The target is a response regulator transcription factor from Paenibacillus, possibly a single domain of it: MDDRHVKILVVEDDNEINKLLCEIITHSGYVPQPAYSGTEALLYLATEQEWSMVLLDLMLPGLSGEEMLQQLGPNRQLPVIIISAKGEQQTKVSVLRMGADDYITKPFDVEEVSARIDIHLGRYRRAVAPDPIRELTYK

The starting design is an 80-residue helical minibinder: MTKEEKRKLAEYATDMIEEMRRLVFEEGLEVDEEYLEEFLEEVREEVRKKGVKDEEKVDKIAEILANVLKQLWEERKKQQ

Predicted structure:
């Protein structure tokens, strides 16, 4: 998969968190697409092609992240990483059983998010020179 | 799709989901195969009006909204 064609949908209603995730994706060499609701995200998935991954917050207004995950279904060949403040073990088990590929609890570490993106894209993260964005963390 | 077309379609879909919640949970809508077929055709027509010309995309959007409706109906049945 060509890194310049790796497009990652970021579903997060908080503008600052969405921006940070998009910056992480950009610095990893991928192309982010923000969506600020589950409804917007579903429309992008329905109307645009060639998605490589979805980063999905469970705590969305309107259509929840769990509802969106159910719409995506488990057989989609599209990695879905959950990133949410809902870190209870029961929630993690539930979303993984619905087909999520990974779960990251907020607040998150920039390097952790980057590494998990690479893992699920089937690319092993290599050692990387210091990167200014690594100083940005969202608590 | 243009940025404006995407925004209009997102607004329609959001409004539709809110209406589906009201119909299912507040007004007692029962969802059977006949209702779903009528729902699908109505959504297809509205999506075309919003400017979506690709019939495959029209169908996919309508199926997504229909699946949300089915999911809401299943959630209500579990609350009994």
């Amino acid at each position: 998969m060509d890194d310049r064609h790796v497009k990652i949908l970021v579903v997060e209603d908080d503008n600052e968190i969405n921006k940070l995730l998009c910056e992480i994706i950009t610095h990893s060499g991928y192309v982010p697409q923000p969506a600020y609701s589950g409804t917007e995200a579903l429309l992008y998935l329905a109307t645009e092609q060639e998605w490589s991954m979805v980063l999905l917050d469970l705590m969305l207004p309107g259509l929840s992240g769990e509802e969106m995950l159910q719409q995506l279904g488990p057989n989609r060949q599209l990695p879905v990483i959950i990133i949410s403040a809902k870190g209870e073990q029961q929630t993690k088990v539930s979303v993984l059983r619905m087909g999520a590929d990974d779960y990251i609890t907020k607040p998150f570490d920039v390097e952790e998010v980057s590494a998990r993106i690479d893992i699920h894209l089937g690319r092993y993260r290599r050692a990387v020179a210091p990167d200014p964005i690594r100083e940005l963390t969202y608590k | 799709m243009t940025k404006e077309e995407k925004r209009k379609l997102a607004e329609y879909a959001t409004d539709m989901i809110e209406e589906m919640r009201r119909l299912v949970f507040e007004e007692g809508l029962e969802v059977d195969e006949e209702y779903l077929e009528e729902f699908l055709e109505e959504v297809r027509e509205e999506v075309r009006k919003k400017g979506v010309k690709d019939e495959e995309k029209v169908d996919k959007i309508a199926e997504i909204l229909a699946n949300v409706l089915k999911q809401l109906w299943e959630e209500r049945k579990k609350q009994q």

The site on the target comprises the helical residues T39, L42, L43, Y44, A46, T47, E67, Q70 and Q71, with E48, Q49, G62 and L63 in loops. It thus mixes hydrophobic side chains with polar and acidic ones. All structures and outcomes here are computed predictions, not laboratory measurements. Each mutant is compared with the reference, the best design up to that point. The first reference is the starting design, which has no reliable placement on the target.

The replacement L9→D, in binder helix 1, is predicted to be damaging. It exchanges a hydrophobic side chain for a short acid, but neither design docks convincingly, so no contact explains the result.

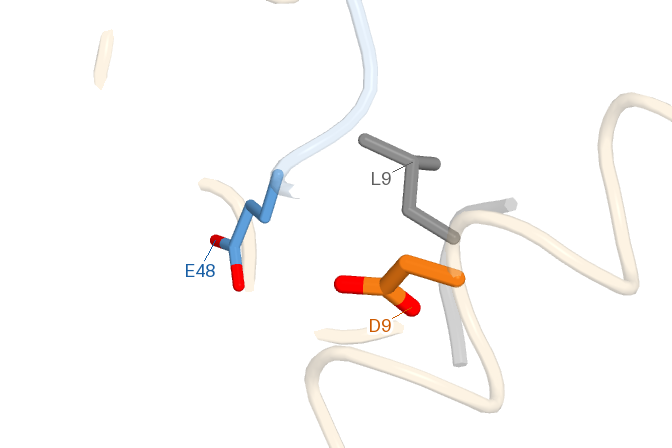
L9→D near target E48, with the old binder laid onto the new pose; in all close-ups the old side chain is gray, the new one orange and target residues blue. Here and below, any dashes link polar atoms that lie close in one sampled model; some don't hold up in repeat predictions, and the text doesn't count them.

In binder helix 3, N67→D is expected to reduce affinity. The side chain gains a negative charge at nearly constant size. With the binding mode still undefined, the cause cannot be traced.

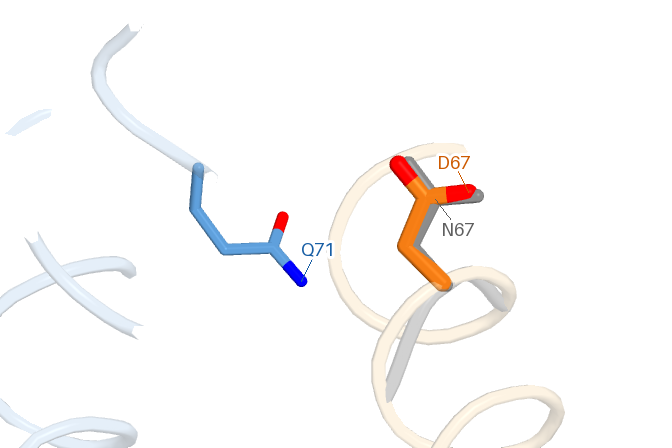
N67→D near target Q71, with the old binder laid onto the new pose.

The mutant I64→A, also in helix 3, is predicted to bind more tightly. A defined complex now appears, with the alanine resting against target L42. A lone methyl group probably lets the helix approach more closely than branched isoleucine allows. This mutant becomes the reference.

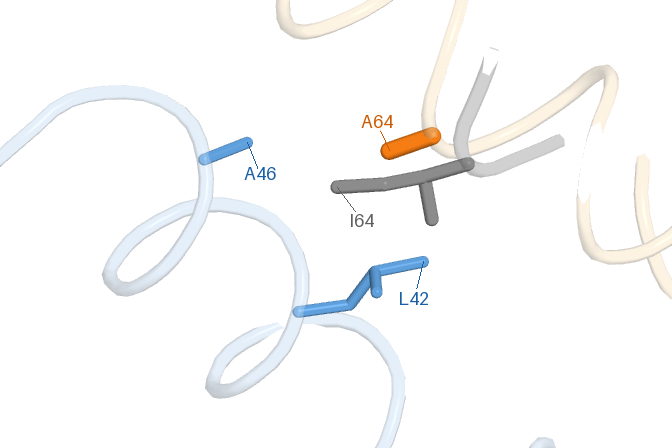
I64→A with target L42 and A46.

Further along that helix, Q71→F is predicted to be advantageous. The binder's glutamine lies against target Q70 and hydrogen-bonds to target Q71, whereas phenylalanine lies against target E67 and Q70. A backbone hydrogen bond from binder N67 to target Q71 also goes, as does the close approach of binder E75 to the like-charged target E67. Relief of that repulsion, together with the new packing, may outweigh the lost bonds. F71 is carried forward.

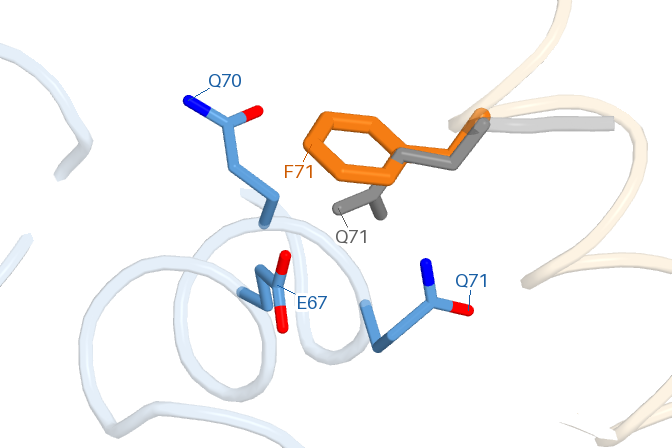
Q71→F with target E67, Q70 and Q71.

The replacement K6→R in helix 1 is expected to enhance affinity. Lysine only grazes target Y44 and E48, but arginine packs against the tyrosine and forms a salt bridge with the glutamate. Its longer reach and flat, charged guanidinium group seem suited to an aromatic ring beside an acid. R6 joins the reference.

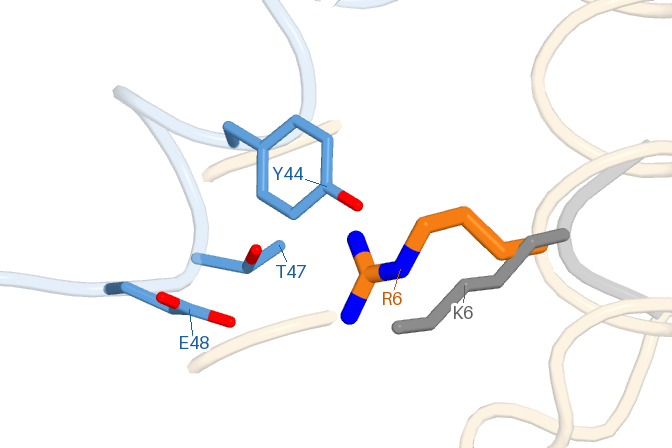
K6→R with target Y44, T47 and E48.

With L9→K, the binder is predicted to bind much more weakly. In the reference, L9 meets target L43, a pairing of two hydrophobic side chains. With lysine the complex is no longer well defined, plausibly because a charge is costly to bury there.

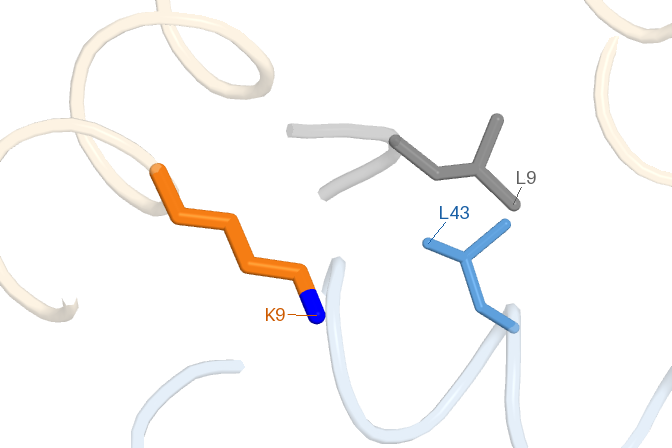
L9→K near target L43, with the mutant laid onto the reference pose.

At the same position, L9→F is predicted to be damaging. The ring still contacts target L43, but its neighbors adjust: binder A13 loses L43, R6 gains it, and R7 reaches target Y36 and forms a salt bridge with target E40. The added contacts bring no benefit, which suggests that leucine's shape matters as well as its hydrophobicity.

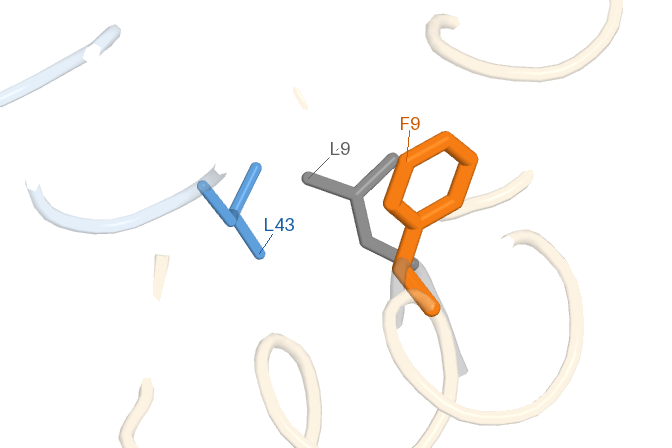
L9→F with target L43.

The replacement A64→L is expected to reduce affinity sharply. Leucine touches target L43 as well as L42, while binder L9 and A13 both lose their hold on L43. The larger side chain appears to crowd helix 1 away, in keeping with the earlier gain from removing isoleucine.

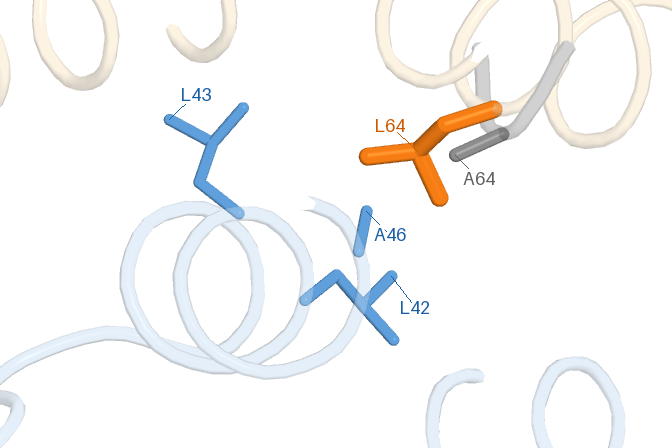
A64→L with target L42, L43 and A46.

A mutant combining R6→L and E18→D in helix 1 with K60→E in helix 3 is predicted to bind far more weakly. L6 contacts target L43 and Y44 but cannot keep the salt bridge to E48. D18 gives up a faint contact with target G62, and E60 only brushes target A46, against which lysine packs. Binder M1 and I17 gain contacts with target T47 and T39, respectively. Losing positive charge near an acidic site may be costly, but no single replacement can be blamed.

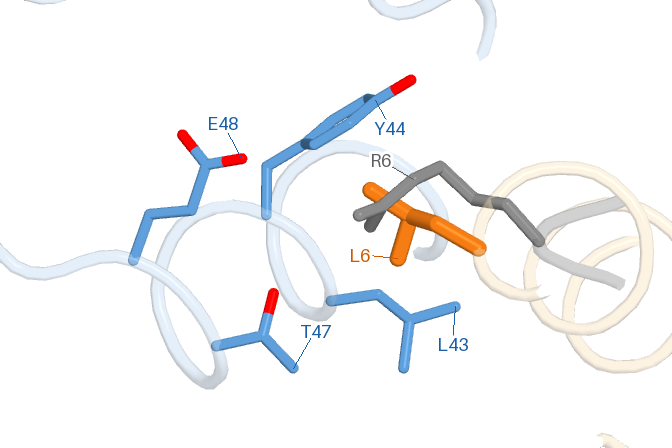
R6→L with target L43, Y44, T47 and E48.

In helix 1, I17→K is predicted to be severely damaging. Isoleucine makes only light contact with target T39 and L63, yet with lysine the binder has no dependable placement. Even a lightly touching position may be too enclosed by nonpolar groups to accept a charge.

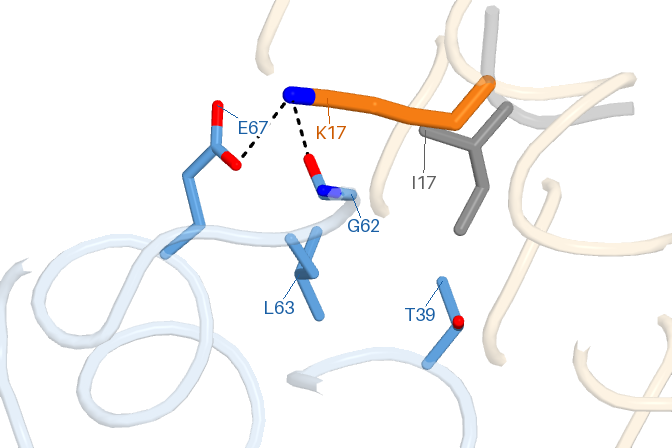
I17→K with target T39, G62, L63 and E67.

One turn further on, R21→K is expected to reduce affinity greatly. Both side chains hydrogen-bond to the backbone of target G62 and form a salt bridge with target E67, and lysine also packs against G62. These contacts do not explain the loss, although arginine's broader array of hydrogen-bond donors may serve both partners better.

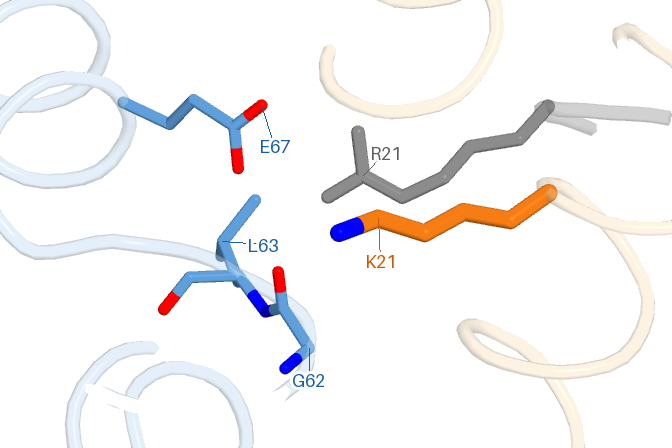
R21→K with target G62, L63 and E67.

The mutant F71→N is predicted to bind more tightly. Asparagine gives up the ring's contact with target E67, keeps Q70 and hydrogen-bonds to target Q71. That glutamine also gains hydrogen bonds with binder N67 and the backbone of A64, and packs against N67 instead of V68. Binder A13 loses contact with target L43. Since the original glutamine fares worse than either successor, polarity alone is not the explanation; the shorter amide probably leaves room for this network to form. N71 enters the reference.

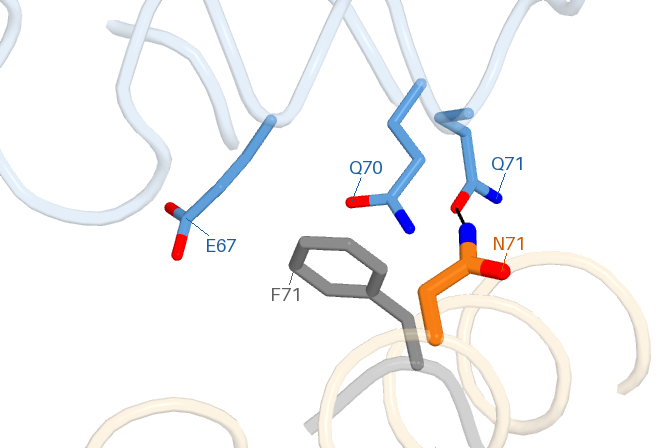
F71→N with target E67, Q70 and Q71.

Together, A13→Q, T14→V and K60→W are predicted to be highly damaging. In the reference, A13 sits at the edge of target T39, T14 hydrogen-bonds to it, and K60 rests on target A46. The mutant does not dock convincingly. Valine lacks the bonding hydroxyl and the other replacements add bulk, but their effects cannot be separated.

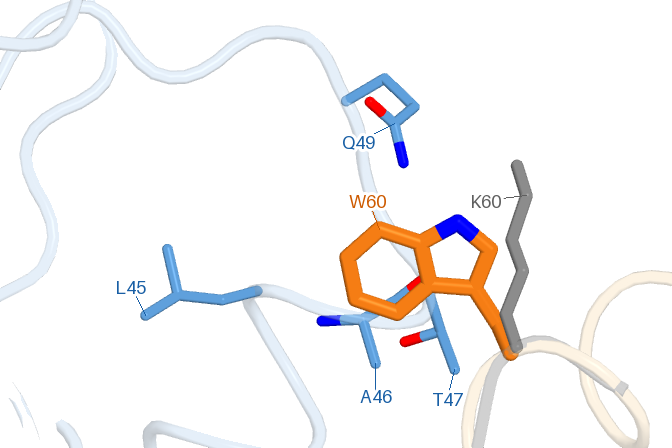
K60→W near target L45, A46, T47 and Q49, with the mutant laid onto the reference pose.

The helix 3 replacement L65→A is expected to reduce affinity. Leucine scarcely reaches target L42, whereas alanine contacts L43 in a different binding pose. L65 may therefore help to hold the binder's shape or orientation more than it grips the target.

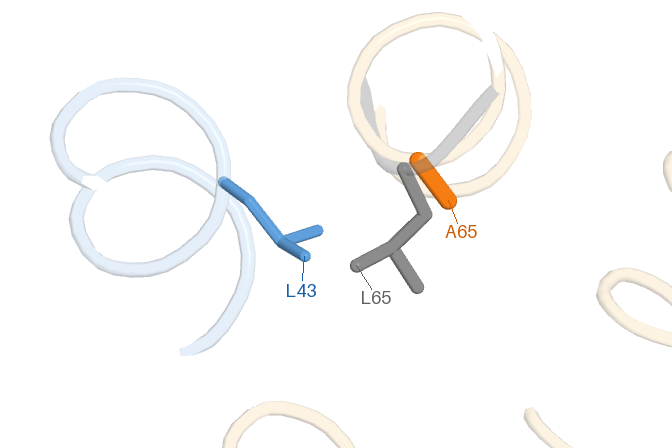
L65→A with target L43, with the old binder laid onto the new pose.

The mutant carrying L9→M, I17→L and R21→I is predicted to bind much more weakly. In the reference these helix 1 positions engage target L43, L63, and the G62 backbone with E67, respectively; the mutant has no well-defined complex. Isoleucine cannot reproduce arginine's polar bonds, but the two conservative replacements may contribute too.

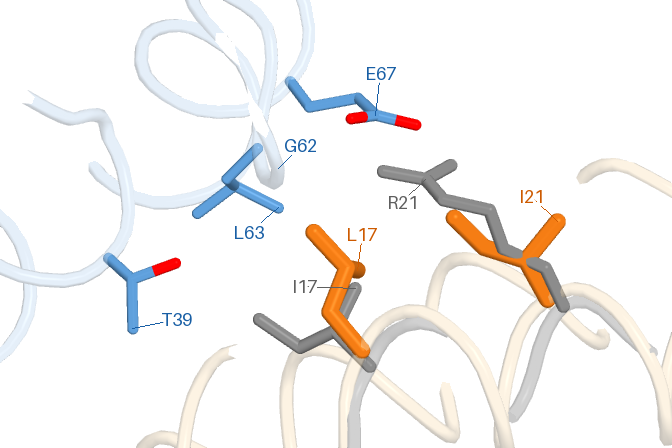
I17→L and R21→I near target T39, G62, L63 and E67, with the mutant laid onto the reference pose.

The combination of E5→L, K60→R and E75→N is predicted to be advantageous. Position 5 makes no lasting target contact in either form, and R60 rests on target A46 as lysine does. E75, which in the reference again lies near target E67, gives way to a neutral amide that hydrogen-bonds to target Q70. Binder M1 also gains target T47, and V68 gains target L42. Trading repulsion for a hydrogen bond is a plausible cause, though it is not tested alone. All three replacements are kept.

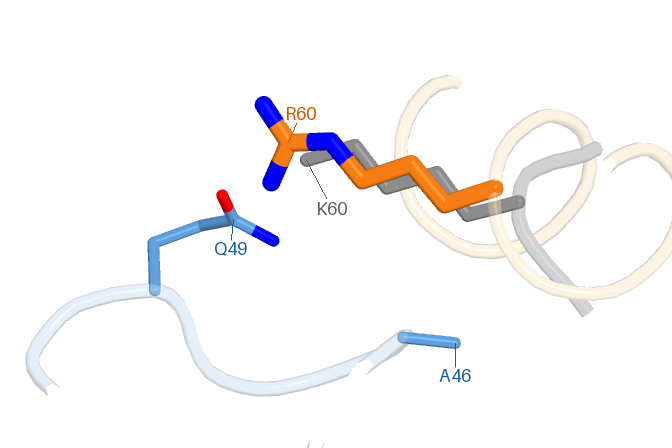
K60→R with target A46 and Q49.

With R21→D, the binder is expected to lose affinity. The hydrogen bond to the target's G62 backbone and the salt bridge to E67 both disappear, and aspartate finds no stable partner. A short acid can neither donate that bond nor complement a glutamate.

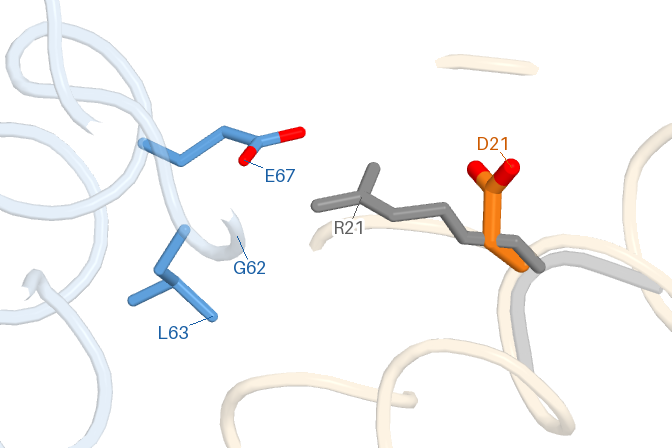
R21→D with target G62, L63 and E67.

The replacement L9→S is predicted to be very damaging. Leucine's contact with target L43 gives way to an undefined binding mode. Serine is probably too small and polar to cover this hydrophobic side chain.

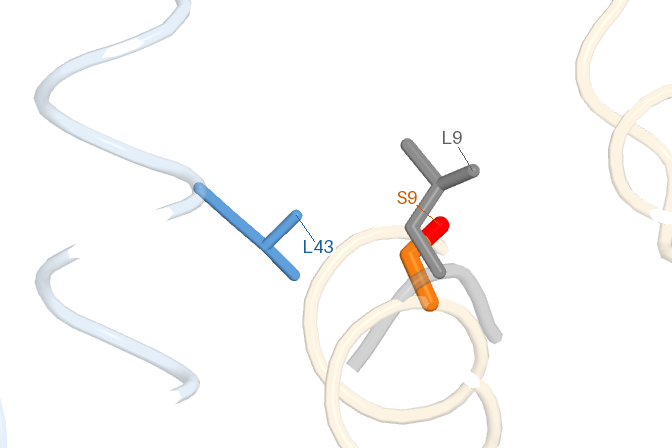
L9→S near target L43, with the mutant laid onto the reference pose.

The best design overall carries E5→L, K6→R, K60→R, I64→A, Q71→N and E75→N. It has a confidently modelled interface and is predicted to bind far more tightly than the starting design. Its sequence is: MTKELRRKLAEYATDMIEEMRRLVFEEGLEVDEEYLEEFLEEVREEVRKKGVKDEEKVDRIAEALANVLKNLWENRKKQQ

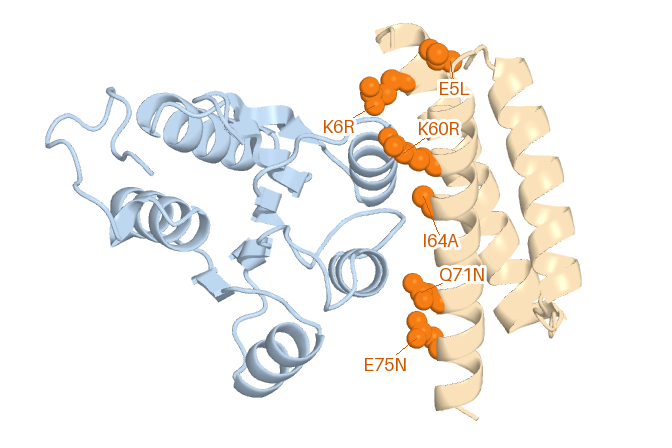
The final complex, with the target pale blue, the binder pale orange and side chains that differ from the start as orange spheres.

The predictions favor a closely fitted hydrophobic center on this target. Binder L9 and I61 cover target L43, I17 meets L63, and V68 contacts L42 and L63. Position 64, over target L42, needs a small side chain such as alanine, while position 9 prefers leucine to the charged, small polar and aromatic alternatives tried.

Around this center, the predictions favor arginine at binder position 6, against target Y44, T47 and E48, and at position 21, between the target's G62 backbone and E67. Binder M1, K57 and I61 lie against target T47, and R60 against A46. Short neutral amides at binder positions 67, 71 and 75 suit target Q70 and Q71. The changes to avoid are bulk at binder position 64, charge at 9 or 17, lysine in place of either bridging arginine, trimming L65 and, probably, acidic side chains facing target E67.